Q: The target is an EfeO-type cupredoxin-like domain-containing protein from Mycobacteriales, possibly just one domain of it: MLAAAFLSGCGGDTQSSSQSAAPLTPLPVVTSAAPASGGDIVISNMSYTVPPSVKPGQQLTIVNNDSENHTVTADANNEFDVRISGGGGRETLTAPTTPGTYPFHCKYHANMQGVLTVA

The starting binder is a nanobody: QVQLQESGGGLVQPGGSLRLSCAASGDTSNIIVVGWYRQAPGHQRELVAVKQTGLEPVYTESVKGRFTISRDNARKMVYLQMNSLKPEDTAVYYCNAIQRKTYSSGNKGVTYWGQGTQVTVSS

The two are predicted to dock like this:
Amino acid sequence: MLAAAFLSGCGGDTQSSSQSAAPLTPLPVVTSAAPASGGDIVISNMSYTVPPSVKPGQQLTIVNNDSENHTVTADANNEFDVRISGGGGRETLTAPTTPGTYPFHCKYHANMQGVLTVA
Amino acid sequence: QVQLQESGGGLVQPGGSLRLSCAASGDTSNIIVVGWYRQAPGHQRELVAVKQTGLEPVYTESVKGRFTISRDNARKMVYLQMNSLKPEDTAVYYCNAIQRKTYSSGNKGVTYWGQGTQVTVSS
């Protein structure tokens, strides 16, 4: 048998994947859609990157790439208020269920603002 | 404060076109989002189209390819061109705007609505 035995100690060598079955894929392949690029709302350089629109009630991931703490706080009606720690913090925001536009800001930094469009 | 006044509604046959207009007056500085919403009897108000400064418009799926939102800043107007109208488009249409207001603690958006204009699509 090709017991192949071995390479017991292959520590450090790839495992998970290499195989990827089709050896032509060195890493596991994401199936039908790539994962979100790390967040739906991304905070960097004291500013927000916001998707063009989201669906009612959609669960959004907020990623804070700044060292400072930030929030995503609705300008009106207390519809959301999420604090995200600096240094790669991640939090979840549930989009409002009523389609519309929802301006928001950071409570800590006067020049940070964005708009969430629910369509 | 901003005042919004819609016009251009009316009765039209299926397949027809209408252009809605929305005149903004008062202190119209720093309007960062304009939009159109509609409400049919027995339904909640729904987003039709939104235009944020610097971004492409967003439309609800049922009007894509038929409706076009546009903005003329020099004339302080927002328009909705509605083509290929269907009975399902029958509703009161409302103009909407968000103005960025500056406060000592930072900027915030303030939302304004017009009073609405009726669009009826019927043979």
């Amino acid at each position: 048998m090709l017991a192949a035995a071995f390479l017991s100690g292959c520590g450090g060598d790839t495992q998970s994947s290499s195989q990827s079955a089709a050896p032509l894929t060195p890493l596991p392949v994401v199936t039908s859609a790539a994962p979100a690029s790390g967040g739906d709302i991304v905070i960097s350089n004291m500013s927000y990157t916001v998707p063009p629109s989201v669906k009612p009630g959609q669960q959004l991931t907020i990623v804070n790439n700044d060292s400072e703490n930030h929030t995503v706080t609705a300008d009106a009606n207390n519809e959301f208020d999420v604090r995200i720690s600096g240094g790669g913090g991640r939090e979840t925001l549930t989009a409002p269920t009523t389609p519309g536009t929802y301006p928001f800001h950071c409570k800590y930094h006067a020049n940070m603002q964005g708009v969430l469009t629910v369509a | 404060q901003v005042q919004l006044q819609e016009s251009g509604g009316g009765l039209v046959q299926p397949g027809g076109s209408l252009r809605l207009s929305c005149a903004a007056s008062g202190d119209t500085s720093n309007i960062i989002v304009v939009g159109w919403y509609r409400q049919a009897p027995g339904h909640q108000r729904e987003l039709v189209a939104v235009k944020q400064t610097g971004l492409e418009p967003v439309y609800t799926e049922s009007v894509k390819g038929r409706f076009t939102i546009s903005r003329d800043n020099a004339r302080k107007m927002v328009y909705l061109q509605m083509n290929s109208l269907k009975p399902e488009d029958t509703a009161v249409y409302y103009c909407n705007a968000i103005q960025r207001k500056t406060y000592s603690s930072g900027n915030k958006g303030v939302t304004y609505w017009g009073q609405g204009t009726q669009v009826t699509v019927s043979s």

Where does it sit?

A: On a patch of strands and loops, mainly around target P99 to P103 and Q113 to T117. Numbered sequentially, not by an antibody scheme, the binder meets this patch with V33 in CDR1, framework Y37 and L47, V50, Q52 and V58 in CDR2, and I98, R100 and N107 to G109 in CDR3. All structures and binding effects here are predictions, not measurements.

Q: What does Q52W do in CDR2?

A: It gives a large predicted loss. The glutamine rests against target V115, while the mutant has no reliable placement. Tryptophan may be too bulky to lie against this strand.

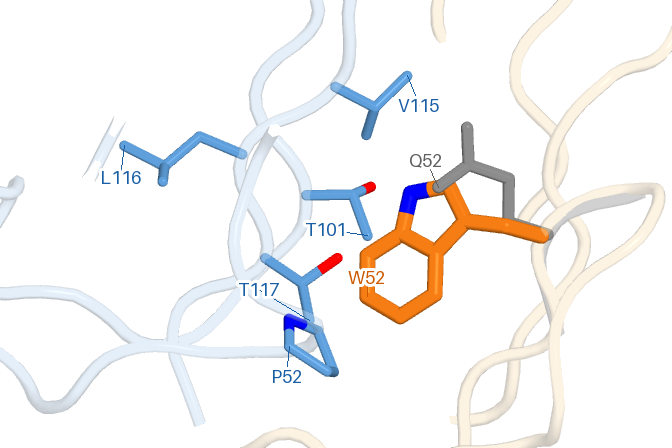
Q52W is overlaid on the earlier pose near target V115 and T117, with the old side chain gray, the new one orange and target residues blue. Each close-up shows one of several predicted models, with close polar atoms joined by dashes; only those that persist from model to model count as bonds in the text.

Q: How about V33L+I98V+R100L+G109R?

A: This mutant ranks far lower. R109 trades glycine's backbone hydrogen bond to target D75 for a salt bridge and adds contacts around target P103. However, L100 loses arginine's hydrogen bond to target Q113, V98 leaves target P103, and L33 leaves target V115. Those losses may outweigh the additions, but no change is isolated.

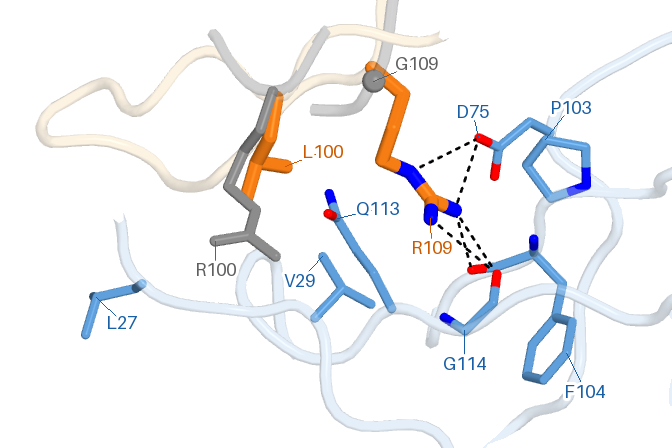
G109R and R100L appear near target D75, P103 and Q113, with the old binder overlaid on the new pose.

Q: And I32L, in CDR1?

A: It is a predicted gain and becomes the baseline. Isoleucine grazes target V115, and leucine only brushes that residue and target Q113, so the benefit is probably indirect. The binder shifts: its Q52 swaps packing on target V115 for a hydrogen bond to that residue's backbone, its V50 reaches target T117, and its T53 reaches target D13.

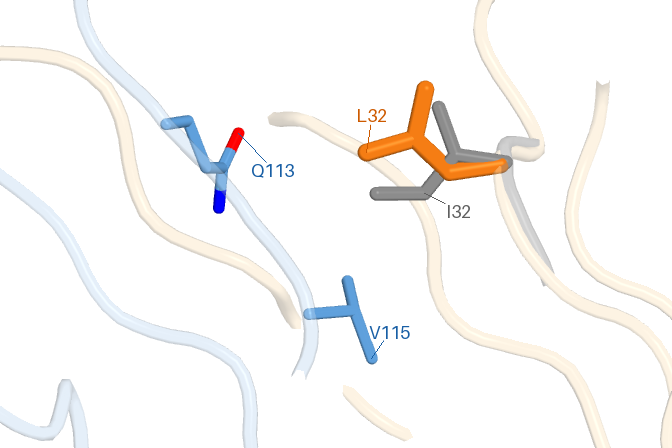
I32L appears beside target Q113 and V115, with the old binder overlaid on the new pose.

Q: What happens with K108Y in CDR3?

A: It is predicted to bind worse. Lysine skims target D75 and Q113, whereas tyrosine lies against target D75 and H105. But the binder moves, separating its T53 from target D13 and its I98 from target T101. Better local packing seems to cost contacts elsewhere.

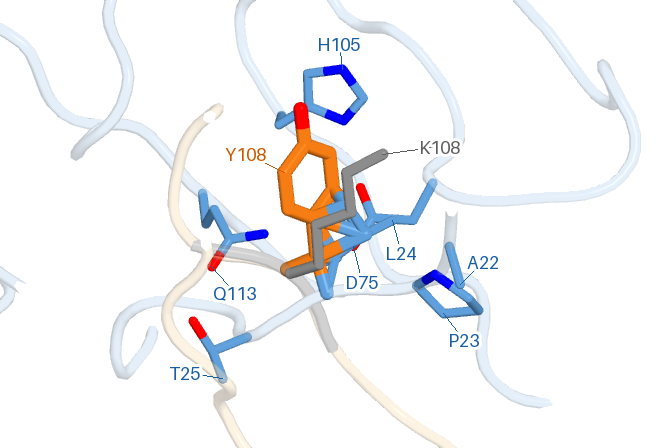
K108Y appears near target D75 and H105, with the old binder overlaid on the new pose.

Q: What about Q52L?

A: It ranks far lower. Leucine touches target V115, but its hydrocarbon side chain cannot hydrogen-bond to the backbone as glutamine's amide does. The pose shifts, and binder V50 leaves target T117. This suggests that hydrophobic contact alone is insufficient here.

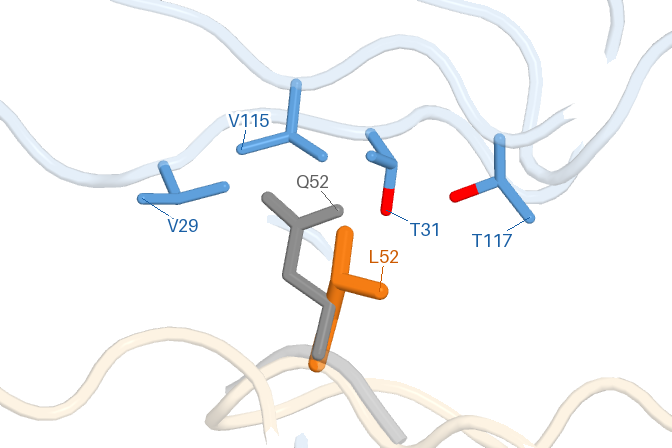
Q52L appears near target V115 and T117, with the old binder overlaid on the new pose.

Q: How does L32I+Q52R+R100L+N107E fare?

A: The predicted loss is large. In the baseline, Q52 bonds to the backbone of target V115, R100 lies against target Q113, and N107 pairs backbones with target A110. The mutant has no dependable pose, so contacts cannot show which change is responsible.

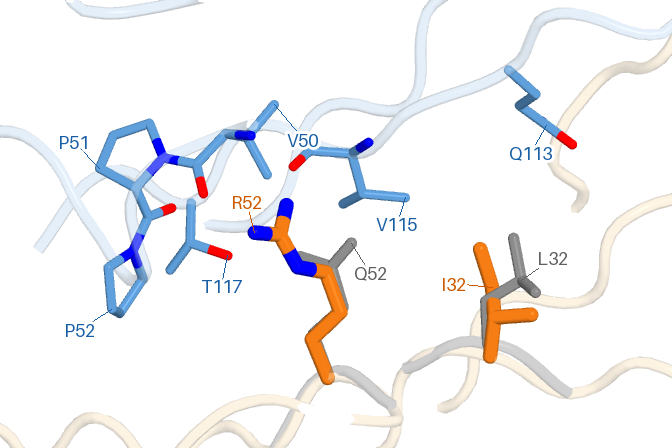
Q52R and L32I are overlaid on the earlier pose near target Q113, V115 and T117.

Q: And K51H+Q52F+I98Y+R100S?

A: It is predicted to bind much worse. F52 meets target T117 but lacks glutamine's bond to target V115, and the short S100 hardly reaches target Q113. Y98 sits against target P103 and V115, while H51 has no lasting contact. Losing Q52 plausibly contributes, given the single changes there.

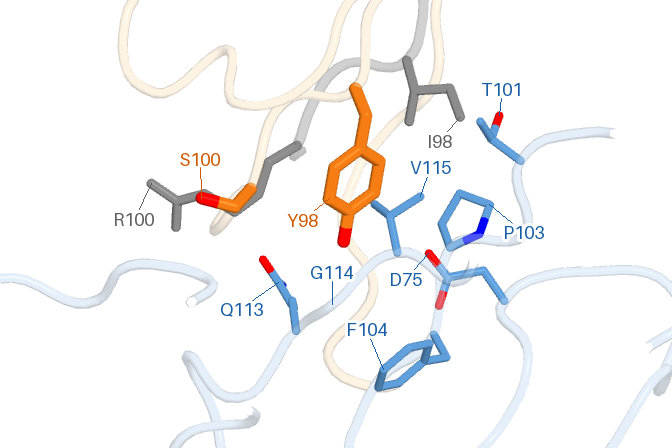
I98Y and R100S are shown with target P103, Q113 and V115.

Q: What does I98H do in CDR3?

A: It ranks higher and joins I32L in the baseline. Isoleucine contacts target T101 and P103, while histidine contacts target P103 and V115. In the shifted pose, binder Y37 hydrogen-bonds to both backbone and side chain of target T101, and binder L47 reaches target A119. These framework contacts may outweigh the lost CDR3 bonds to target A110 and D75.

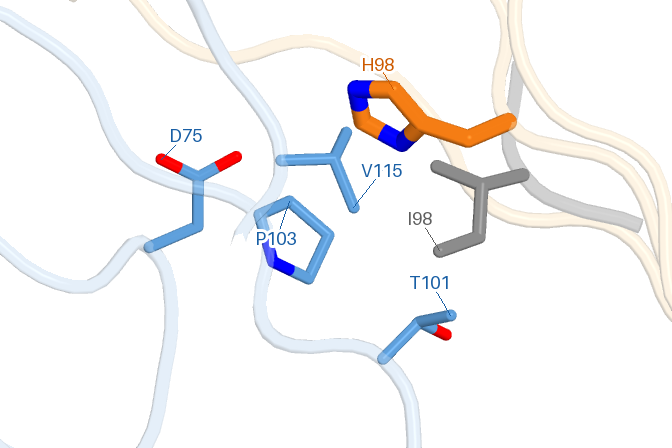
I98H is shown with target T101, P103 and V115.

Q: What comes of V33G+V58Y+Y103Q+N107I?

A: A large predicted loss, with no trustworthy pose. Glycine removes the side chain touching target V115, tyrosine may crowd valine's place by target P52, S53 and T117, and isoleucine cannot reproduce asparagine's bonds to the backbone of target C106 and K107. The baseline's Y103 only grazes target N111. These effects cannot be separated.

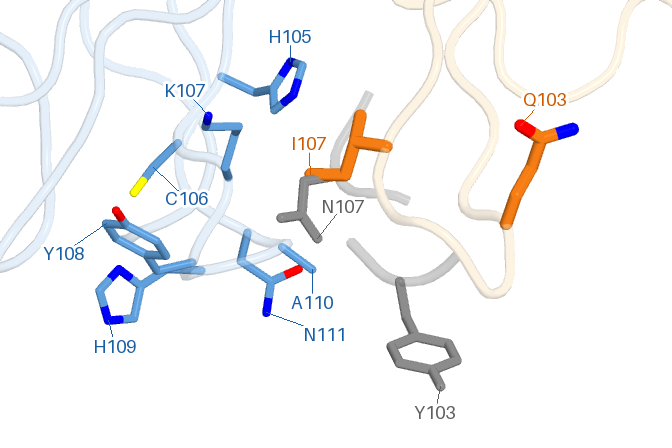
N107I and Y103Q are shown with target H105 through N111.

Q: How about L32I+H98I+N107T+G109L?

A: This mutant is predicted to bind better and becomes the baseline, with both original isoleucines restored. Position 107 moves from target H105, C106 and K107 to hydrogen-bond with target A110, N111 and Q113, using threonine's backbone and hydroxyl. L109 rests on target P103 and Q113, where glycine offers little, and binder R100 gains a hydrogen bond to target Q113. I98 keeps target V115 but leaves P103, and I32 only brushes the target. A better anchored CDR3 is a likely explanation, though no single change can be credited.

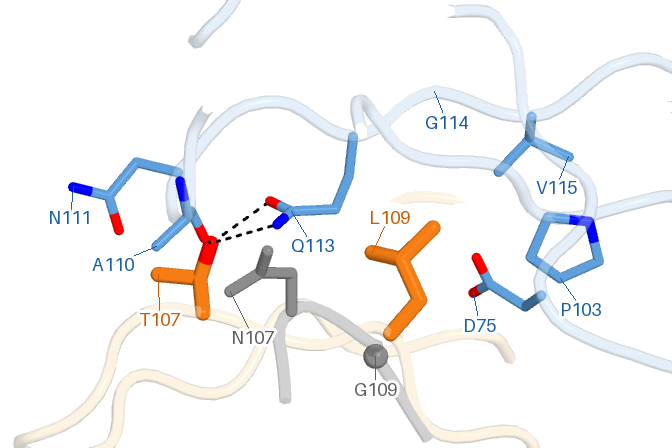
N107T and G109L appear near target P103, A110, N111 and Q113, with the old binder overlaid on the new pose.

Q: And E56I, in CDR2?

A: It ranks about level, so the baseline keeps E56. Isoleucine settles against target P52, which glutamate only skims, but the closer contact brings no clear predicted benefit.

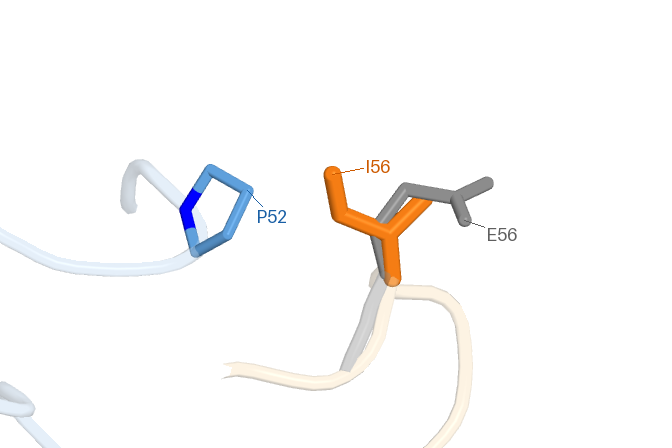
E56I is shown beside target P52.

Q: What about V33L+L55I+V58W+K108N?

A: It ranks far lower and cannot be placed reliably. In the baseline, V33 meets target V115, both L55 and V58 meet target P52, and K108 grazes target Q113. Tryptophan may overfill valine's space, but the other changes could also matter.

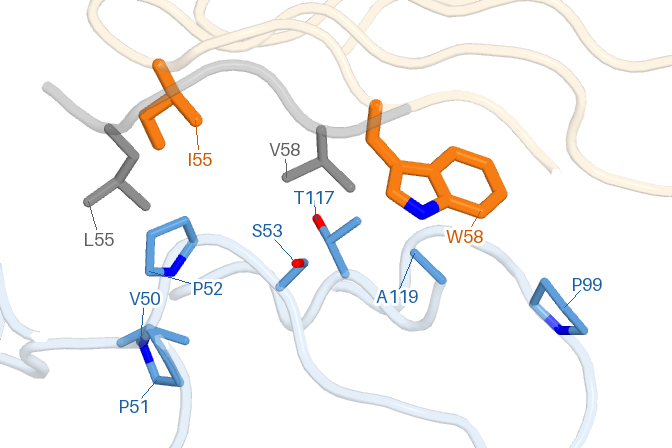
V58W and L55I are shown with target P52, S53 and T117.

Q: How does V33Y fare?

A: It is predicted to bind worse. Tyrosine keeps valine's contact with target V115, but the binder shifts, perhaps to accommodate the ring. Its framework gains contacts with target T98 and P99, while its Q52 loses the bond to target V115, its V50 leaves target T117 and its L47 leaves target A119.

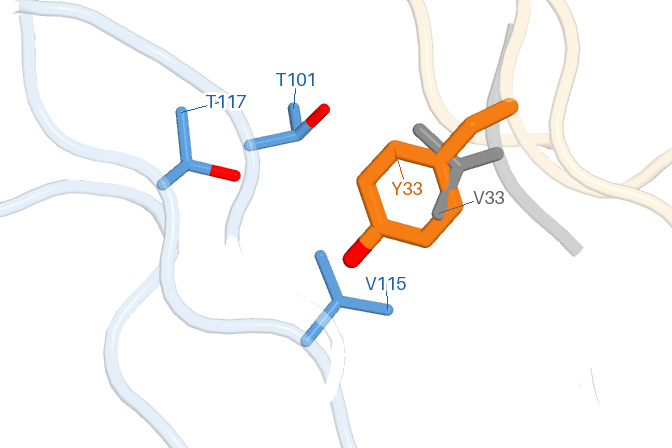
V33Y is shown with target T101, V115 and T117.

Q: What does L55T do?

A: It brings a predicted loss. The shorter, more polar threonine gives up leucine's contact with target P52. Binder V50 also leaves target T117, and binder Q52 loses its hydrogen bond, suggesting that leucine helps hold CDR2 in place.

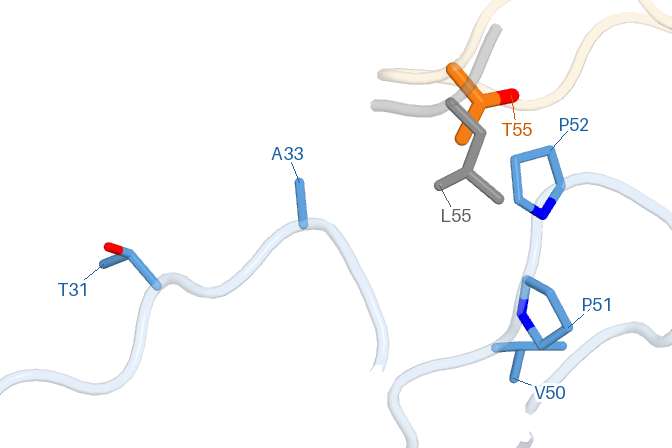
L55T is shown with target V50, P51 and P52.

Q: And N30G+R100A+T102I+V110P?

A: This mutant ranks much lower. Alanine loses arginine's hydrogen bonds to target N111 and Q113. The pose shifts, breaking binder Q52's bond to target V115 and binder T107's backbone pairing with target A110. I102 gains target A21. Binder positions 30 and 110 have no lasting contact before or after, though proline could reshape CDR3.

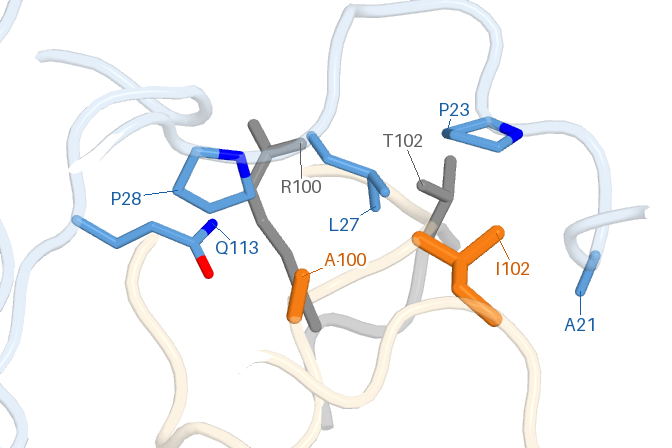
R100A and T102I appear near target A21, L27 and Q113, with the old binder overlaid on the new pose.

Q: Which design ranks highest overall?

A: The one from L32I+H98I+N107T+G109L, which differs from the start only by N107T+G109L. It ranks far higher than the start, and its predicted interface is confident.

Its sequence is: QVQLQESGGGLVQPGGSLRLSCAASGDTSNIIVVGWYRQAPGHQRELVAVKQTGLEPVYTESVKGRFTISRDNARKMVYLQMNSLKPEDTAVYYCNAIQRKTYSSGTKLVTYWGQGTQVTVSS

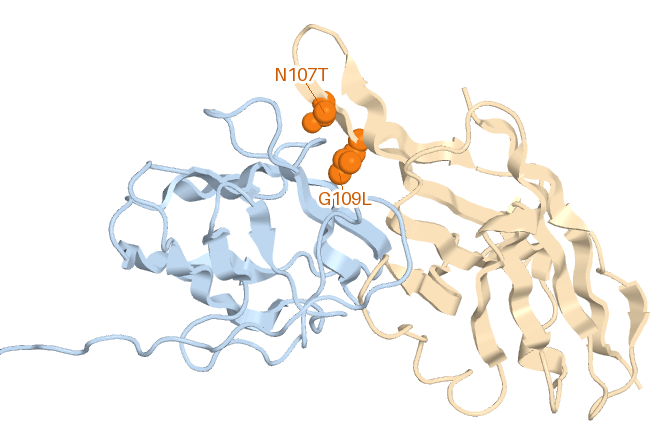
The final complex is shown with the target pale blue, the binder pale orange and the side chains of N107T+G109L as orange spheres.

Q: What does this target want from a binder?

A: In CDR3, the predictions favor a small polar T107 bonding to target A110, N111 and Q113, together with a hydrophobic L109 over target P103. They also favor keeping R100 near target Q113: every mutant replacing it ranks far lower, although each carries other changes. Binder position 98 accepts isoleucine or histidine.

Along target V115 and T117, they favor compact V33 and V50, plus Q52, whose amide reaches the target backbone. Aliphatic L55 and V58 cover target P52, framework Y37 hydrogen-bonds to target T101, and L47 rests on target P99 and A119.

They disfavor replacing binder Q52, shortening L55 to threonine, or putting tyrosine at 33 or 108. Aromatics at binder position 58 are suspect too, though seen only in combinations. An added contact seems worth little when it displaces the binder from those it already makes.